Fitting an antibody Fv to an archaeal acylphosphatase

The target was an acylphosphatase from Archaea: MILCKLIASGRVQGVNYRWFVRRQAVALGIRGYVKNLPDGTVEIVAEAESAEVMQKFKAAIARKAKDWGPLSASGGKGPLSVGQKVGPQVETLQTVHEAENKAPAYSSFEIAR

The starting binder was an antibody Fv, a pair of heavy-chain and light-chain variable domains: VH: QVQLVQSGAEVKKPGSSVKVSCKASGYTFTSHEINWVRQAPGQGLEWMGRVLLSSGTTDYAEKFKKRVTITADKSTSTAYMELSSLRSEDTAVYYCARIDDPYFAFAYWGQGTLVTVSS VL: EIVLTQSPDFQSVTPKEKVTITCSANSAISEIYWYQQKPDQSPKLWVHGKNKLASGVPSRFSGSGSGTDFTLTINSLEAEDAATYYCHHTQSVPLTFGGGTKVEIK

Folding the sequences together gives this model.
Amino acid sequence: MILCKLIASGRVQGVNYRWFVRRQAVALGIRGYVKNLPDGTVEIVAEAESAEVMQKFKAAIARKAKDWGPLSASGGKGPLSVGQKVGPQVETLQTVHEAENKAPAYSSFEIAR
Amino acid sequence: QVQLVQSGAEVKKPGSSVKVSCKASGYTFTSHEINWVRQAPGQGLEWMGRVLLSSGTTDYAEKFKKRVTITADKSTSTAYMELSSLRSEDTAVYYCARIDDPYFAFAYWGQGTLVTVSS
Amino acid sequence: EIVLTQSPDFQSVTPKEKVTITCSANSAISEIYWYQQKPDQSPKLWVHGKNKLASGVPSRFSGSGSGTDFTLTINSLEAEDAATYYCHHTQSVPLTFGGGTKVEIK
């Protein structure tokens, strides 16, 4: 298993980023957790079957300015429309630690407190 | 069994450089990062820097950034720490350490290398 | 940079008495580690994940705390516990240590 500790910086708290990260993790079979830190960053511990899966996960969660807000009744076209919430914006995604663990350490991917 | 075996003690003159080796065994060398920590006589532990062996990324403490170089030789499973422009206050025991999983603590330490800087 | 401040710097304690060592961070951290070091030896991982004892560590040791404030406790001091104890984090670079707490037998 490939294990990483990641720190996401930018507009990553209060914008449903942790829920987005969990969705990407479940889709890719990633185990671990995502947690808000008091300094405004987000901590992600991810356990993947391979380095290829880990790279796909990092790419998916590092995307800039995805406006996931609902389409307005007025039919707005860009990522922003009247009444839409501002989405996550990851300025940096830093790999703080990397390891190859001998056995799975996590059974699921959770939002931790 | 994970082991980190360091090179022997050295006596150096001010202004010179030292290169300490750390040979890893008992695991796949590139699977975990190697950190360097020093301890001056009677003083606390001071983190100097590290190398992430899978990516080759290095990080250095600001205090050492201009004088330290951390490298690794994957073919010999050996990490190196080189400290240049030595001063008397660089007299210390230098340790290499490997993180554990899944907590990323420094679970494995080399035996330490005493570097004495004297005129 | 996360700065870890240990207190006290040094304690001299009668055998069987309780020892309390504190570690305070200047910003919140999710994981804290404790190391024991005896003279002329490498540090040994003692407690990890805040409150998990490393293999072979006696049950008289316990770790506690959260956020910015963490404690290592020895509930009944034994002679072999005389050592210096360090707190440590690996949350972000630089991976700093506390200044150490030396525990001696009175």

The site lay mostly on the target's beta strands, taking in Leu3, Lys5, Glu43 and the stretch from Val96 to Asn101, along with the loop at Pro38. Residues are numbered sequentially along each chain, rather than by an antibody convention. All structures and outcomes here were computed, not measured. Each round altered the parent sequence, meaning the best design up to that point.

Round 1 tested light-chain Ala28Tyr in CDR-L1, which was predicted to bind more weakly than the parent sequence. The small alanine had rested against the target's Pro38. With tyrosine there was no reliable model of the complex, so the contacts could not explain the decline. Alanine stayed.

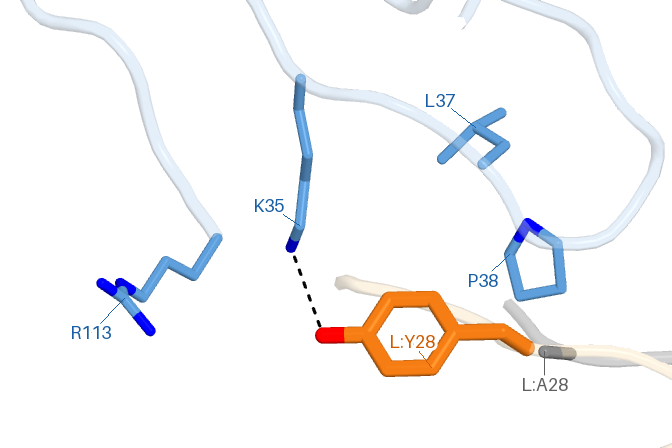
Light-chain Ala28Tyr, with the old side chain in gray, the new one in orange, and the target's Lys35, Leu37, Pro38 and Arg113 in blue. Each close-up shows one of several predicted models, with close polar atoms joined by dashes; only those that persist from model to model count as bonds in the text.

With heavy-chain Asp101Gln/light-chain Thr90Asp in round 2, predicted binding improved. In CDR-H3, Asp101 had only touched the target's Asn101, while glutamine also reached Leu3 and Ala99 and hydrogen bonded to the backbone of Glu100. In CDR-L3, Asp90 stayed in contact with the target's His97, as threonine had, and added a salt bridge and a backbone hydrogen bond to Lys5. Both changes made chemical sense, removing an acid near Glu100 and placing one beside a lysine, but this round could not divide the credit. Both were carried forward.

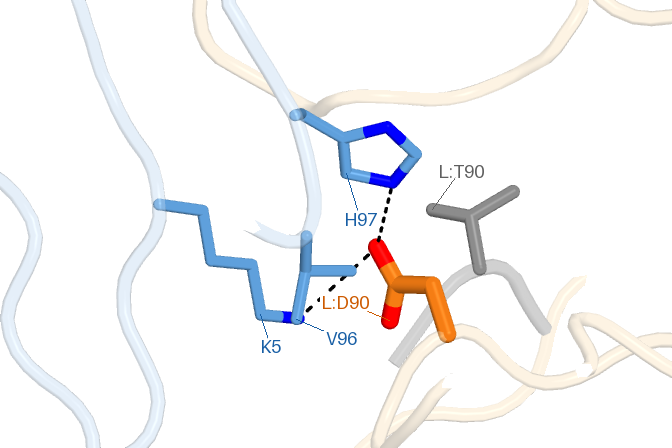
Light-chain Thr90Asp with the target's Lys5, Val96 and His97.

The heavy-chain Ser31Gln variant of round 3 was computed to bind about as well as the parent sequence. Both residues lay against the target's Glu100 from CDR-H1. Glutamine added a hydrogen bond between the two backbones, but serine had made that same bond in the starting design, so the longer side chain seemed to offer little. Serine was retained.

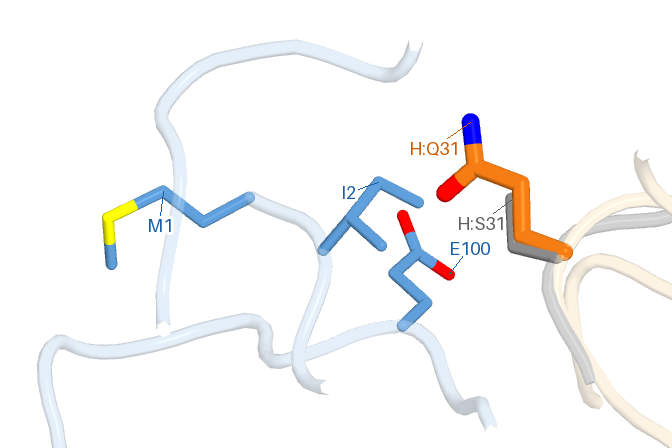
Heavy-chain Ser31Gln with the target's Met1, Ile2 and Glu100.

Round 4 evaluated heavy-chain Ser54Asn/Phe104Ile, and predicted binding was far weaker. Ser54 in CDR-H2 had hydrogen bonded to the target's Glu98, and Phe104 in CDR-H3 had nestled among Leu3, Lys5, Val45 and His97. The variant could not be placed on the target with confidence. Losing either the compact hydroxyl or the broad ring might have been responsible, and neither substitution was kept.

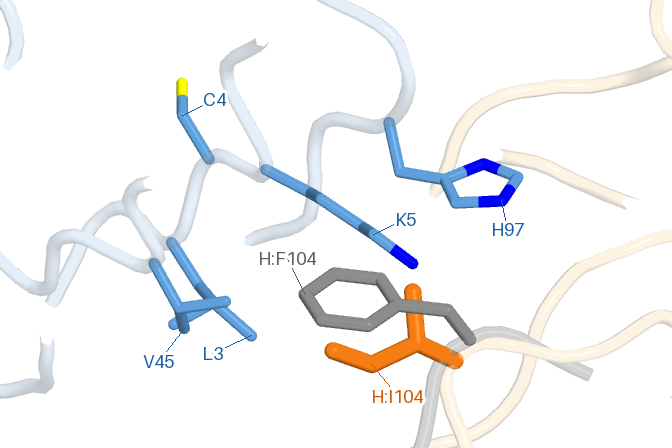
Heavy-chain Phe104Ile with the target's Leu3, Cys4, Lys5, Val45 and His97.

In the presence of heavy-chain His32Tyr, in round 5, modelled binding fell sharply. The CDR-H1 histidine had sat against the target's Ala99 and Glu100 and hydrogen bonded to the Glu100 backbone. Tyrosine is longer and lacks the ring nitrogens, so it may have fitted this spot poorly, though no dependable structure emerged to show it. Histidine remained.

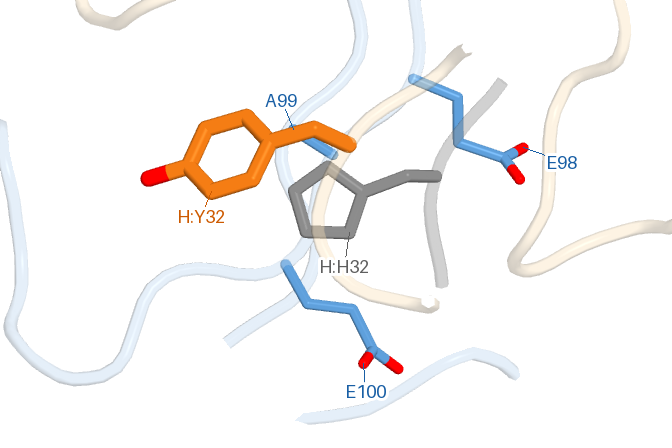
Heavy-chain His32Tyr with the target's Glu98, Ala99 and Glu100.

Round 6's heavy-chain Phe104Trp variant was a stronger predicted binder than the parent sequence. Tryptophan preserved the contacts with the target's Leu3, Lys5 and His97 and exchanged Val45 for Ala99. Its larger ring system probably covered this patch between strands more fully. Nearby, heavy-chain Ser54 gained a hydrogen bond to the target's Glu100 while heavy-chain Thr28 lost one. Trp104 joined the parent sequence.

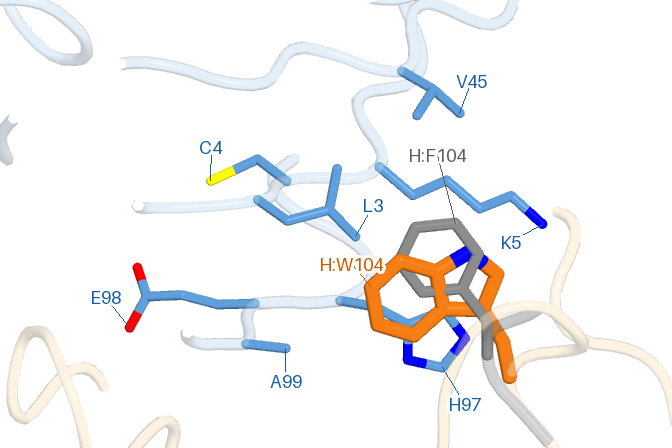
Heavy-chain Phe104Trp with target residues including Leu3, Lys5, Val45, His97 and Ala99.

Round 7 tried heavy-chain Trp104Phe/light-chain Asp90Asn, which was expected to bind much more weakly. It yielded no trustworthy complex. Returning to phenylalanine undid the previous gain, but the round 2 design had docked with that same phenylalanine and differed only in having Asp90. This suggested that the aspartate's charge mattered, since asparagine has a similar shape but cannot form a salt bridge with the target's Lys5. The pair was discarded.

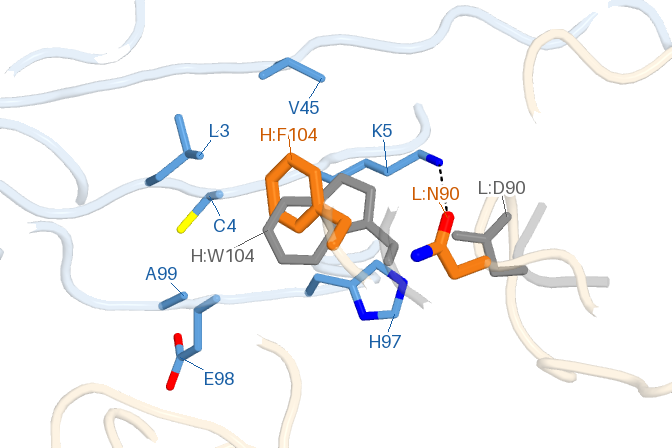
Heavy-chain Trp104Phe/light-chain Asp90Asn with target residues including Leu3, Lys5 and His97.

With light-chain Gln91Asp in round 8, predicted binding was greatly diminished. The CDR-L3 glutamine had hydrogen bonded to the target's Asp39. An aspartate would bring two negative charges together, a plausible cause, although the variant's placement was too uncertain to confirm it. Glutamine stayed.

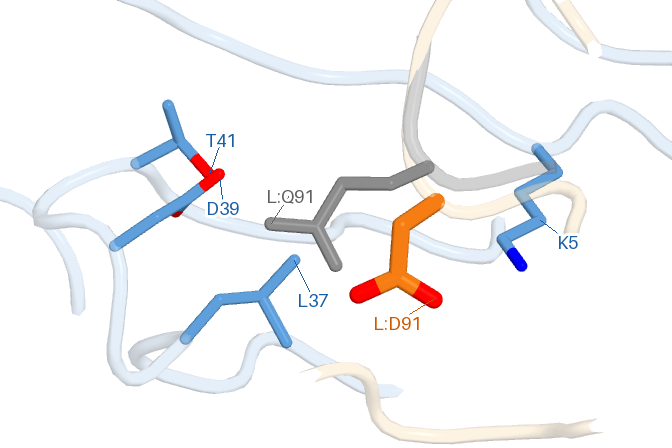
Light-chain Gln91Asp with the target's Lys5, Leu37, Asp39 and Thr41.

The heavy-chain Trp104Ile variant of round 9 was a far weaker binder in the predictions. Isoleucine touched only the target's His97, letting go of Leu3, Lys5 and Ala99. Being hydrophobic was apparently not enough, as a short branched side chain could not span what the flat ring had covered. Tryptophan was retained.

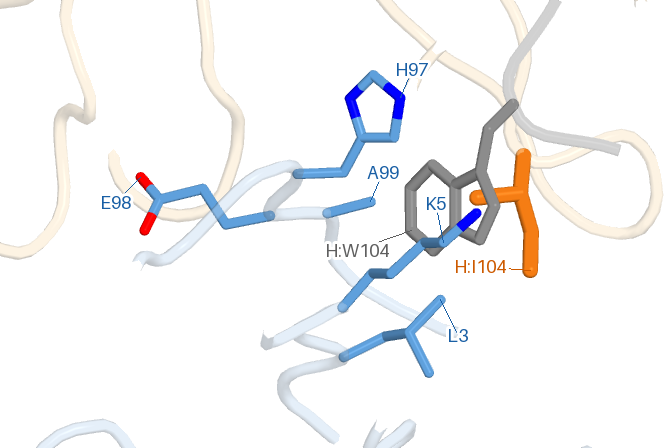
Heavy-chain Trp104Ile with the target's Leu3, Lys5, His97, Glu98 and Ala99.

Round 10 evaluated heavy-chain Glu33Gly/light-chain Ala28Tyr, which was predicted to bind more strongly than the parent sequence. Glu33 in CDR-H1 had hydrogen bonded to the target's His97, whereas glycine merely grazed Glu98. Tyr28 lay along the target's Leu37, Pro38 and Asp39, extending alanine's contact to the leucine, and light-chain Gln91 lost its bond to Asp39.

Removing an acid near the target's Glu98 may have helped, as may the added ring surface. Yet the same tyrosine had fared worse alone in round 1, so either glycine drove the gain or tyrosine's value depended on the other substitutions now present. Both were carried forward.

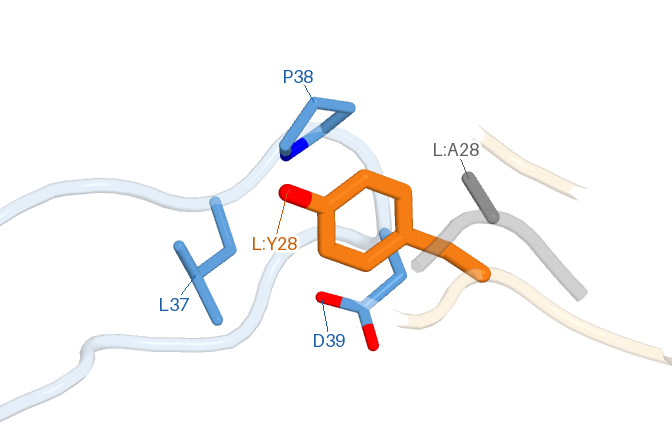
Light-chain Ala28Tyr with the target's Leu37, Pro38 and Asp39.

In round 11, light-chain Ser30Lys enhanced modelled binding. The CDR-L1 serine had by then been only skimming the target's Lys5 and Glu43. Lysine was long enough to form a salt bridge with Glu43 and a hydrogen bond with Tyr33, which apparently outweighed its closeness to the positively charged Lys35. It entered the parent sequence.

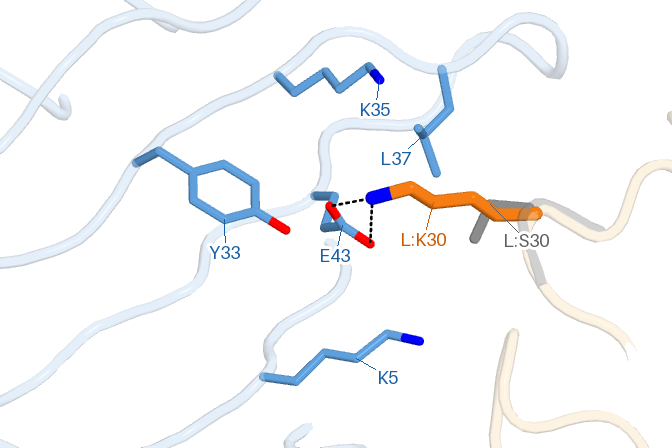
Light-chain Ser30Lys with the target's Lys5, Tyr33, Lys35, Leu37 and Glu43.

The heavy-chain Arg50Glu/Ile99Val variant of round 12 was predicted to be a much weaker binder. Arg50 in CDR-H2 had hydrogen bonded to the target's backbone at Thr95 and Val96, and Ile99 in CDR-H3 had pressed against His97. Both shorter replacements scarcely reached these partners, and glutamate cannot donate hydrogen bonds to backbone carbonyls as arginine does. Either loss could have contributed, and neither substitution was kept.

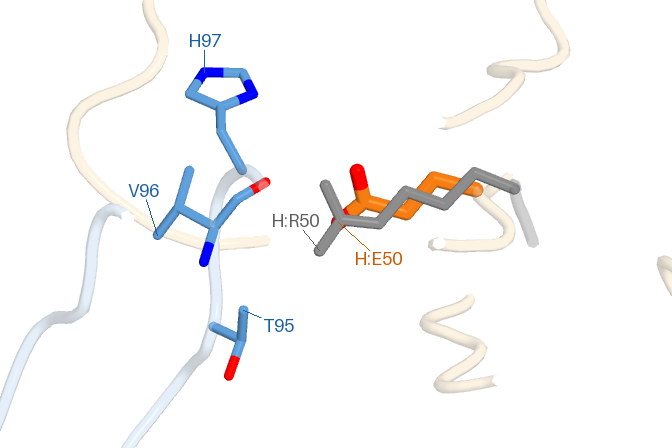
Heavy-chain Arg50Glu with the target's Thr95, Val96 and His97.

Round 13 tested heavy-chain Gln101Trp, and computed binding was about the same as for the parent sequence. Tryptophan gave up glutamine's hydrogen bonds to the target's Asn101 and Glu100 backbone, but spread across Leu3, Ala99, Asn101 and Ala105. Broader packing seemed to offset the lost polar contacts, and glutamine remained.

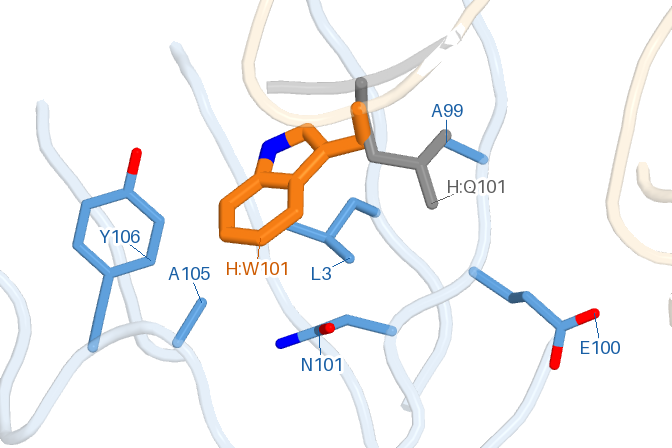
Heavy-chain Gln101Trp with target residues including Leu3, Ala99, Glu100, Asn101 and Ala105.

With light-chain Lys30Glu in round 14, predicted binding dropped steeply. Glutamate formed its own salt bridge, with the target's Lys35, but abandoned Glu43 and Tyr33. Across the interface, heavy-chain Gln101 and Trp104 also lost some packing. Salt bridges were evidently not interchangeable here, and the target's Glu43 probably set the preferred charge. Lysine stayed.

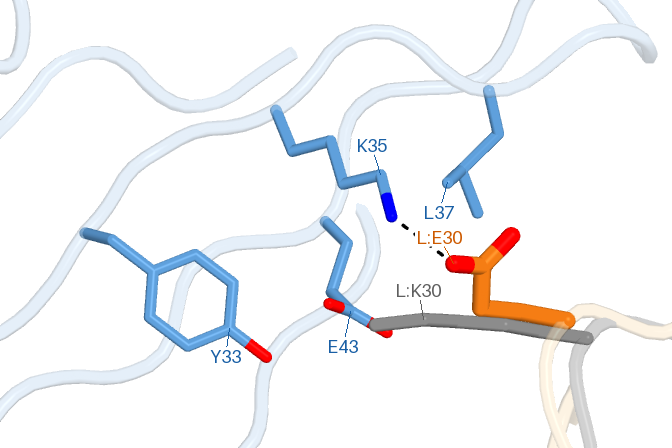
Light-chain Lys30Glu with the target's Tyr33, Lys35, Leu37 and Glu43.

Round 15's heavy-chain Trp104Phe/Phe106Leu variant was a far weaker predicted binder. Phenylalanine at 104 contacted the target's Leu3, Lys5 and His97 but missed Glu98 and Ala99, which tryptophan had reached. Neither residue at 106 touched the target consistently, so any effect there was probably indirect, perhaps through the shape of CDR-H3. The result agreed with round 6 without isolating either substitution, and both were dropped.

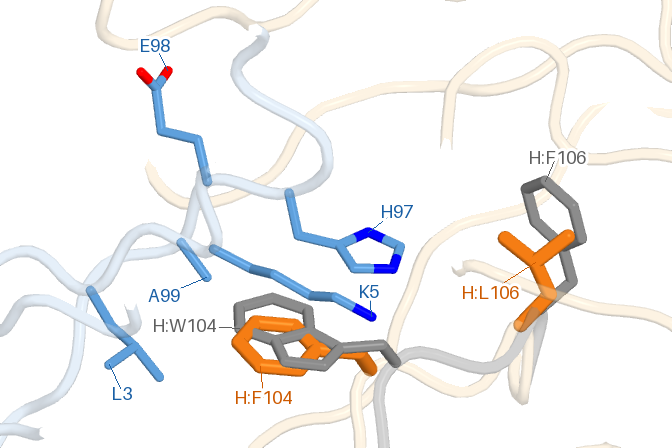
Heavy-chain Trp104Phe/Phe106Leu with the target's Leu3, Lys5, His97, Glu98 and Ala99.

The best design was therefore the one from round 11, carrying heavy-chain Glu33Gly/Asp101Gln/Phe104Trp and light-chain Ala28Tyr/Ser30Lys/Thr90Asp. Its interface was modelled with confidence, and it was predicted to bind far better than the starting Fv: VH: QVQLVQSGAEVKKPGSSVKVSCKASGYTFTSHGINWVRQAPGQGLEWMGRVLLSSGTTDYAEKFKKRVTITADKSTSTAYMELSSLRSEDTAVYYCARIDQPYWAFAYWGQGTLVTVSS VL: EIVLTQSPDFQSVTPKEKVTITCSANSYIKEIYWYQQKPDQSPKLWVHGKNKLASGVPSRFSGSGSGTDFTLTINSLEAEDAATYYCHHDQSVPLTFGGGTKVEIK

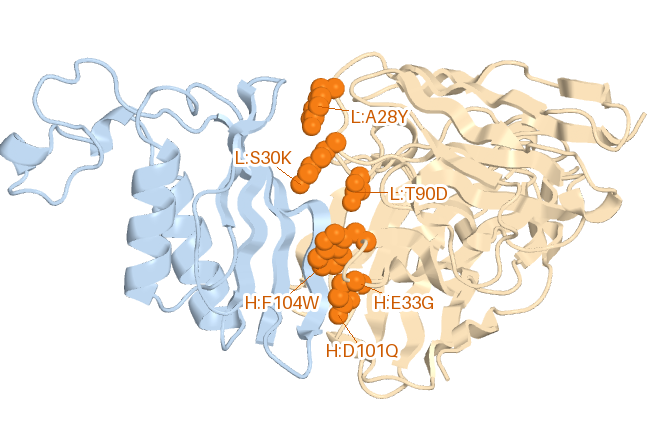
The final complex, with the target in pale blue, the binder in pale orange, and side chains that differ from the start as orange spheres.

Against this target, the predictions favored a large aromatic at heavy-chain 104, with tryptophan the best of those tried, covering the target's Leu3, His97 and Ala99. They also favored matched charges on the light chain: lysine at 30 for the target's Glu43, and aspartate at 90 for its Lys5. Along the target's strand from Thr95 to Glu100, the best model relied on hydrogen bonds from heavy-chain Arg50, Ser54 and Ser55, with heavy-chain His32 and Ile99 supplying close packing. Heavy-chain 31 accepted serine or glutamine, and 101 accepted glutamine or tryptophan, while heavy-chain Gly33 and light-chain Tyr28 were supported only as a pair.

The predictions argued against a smaller side chain at heavy-chain 104, tyrosine at heavy-chain 32, and acids at light-chain 30 or 91, where they would face the target's own Glu43 and Asp39.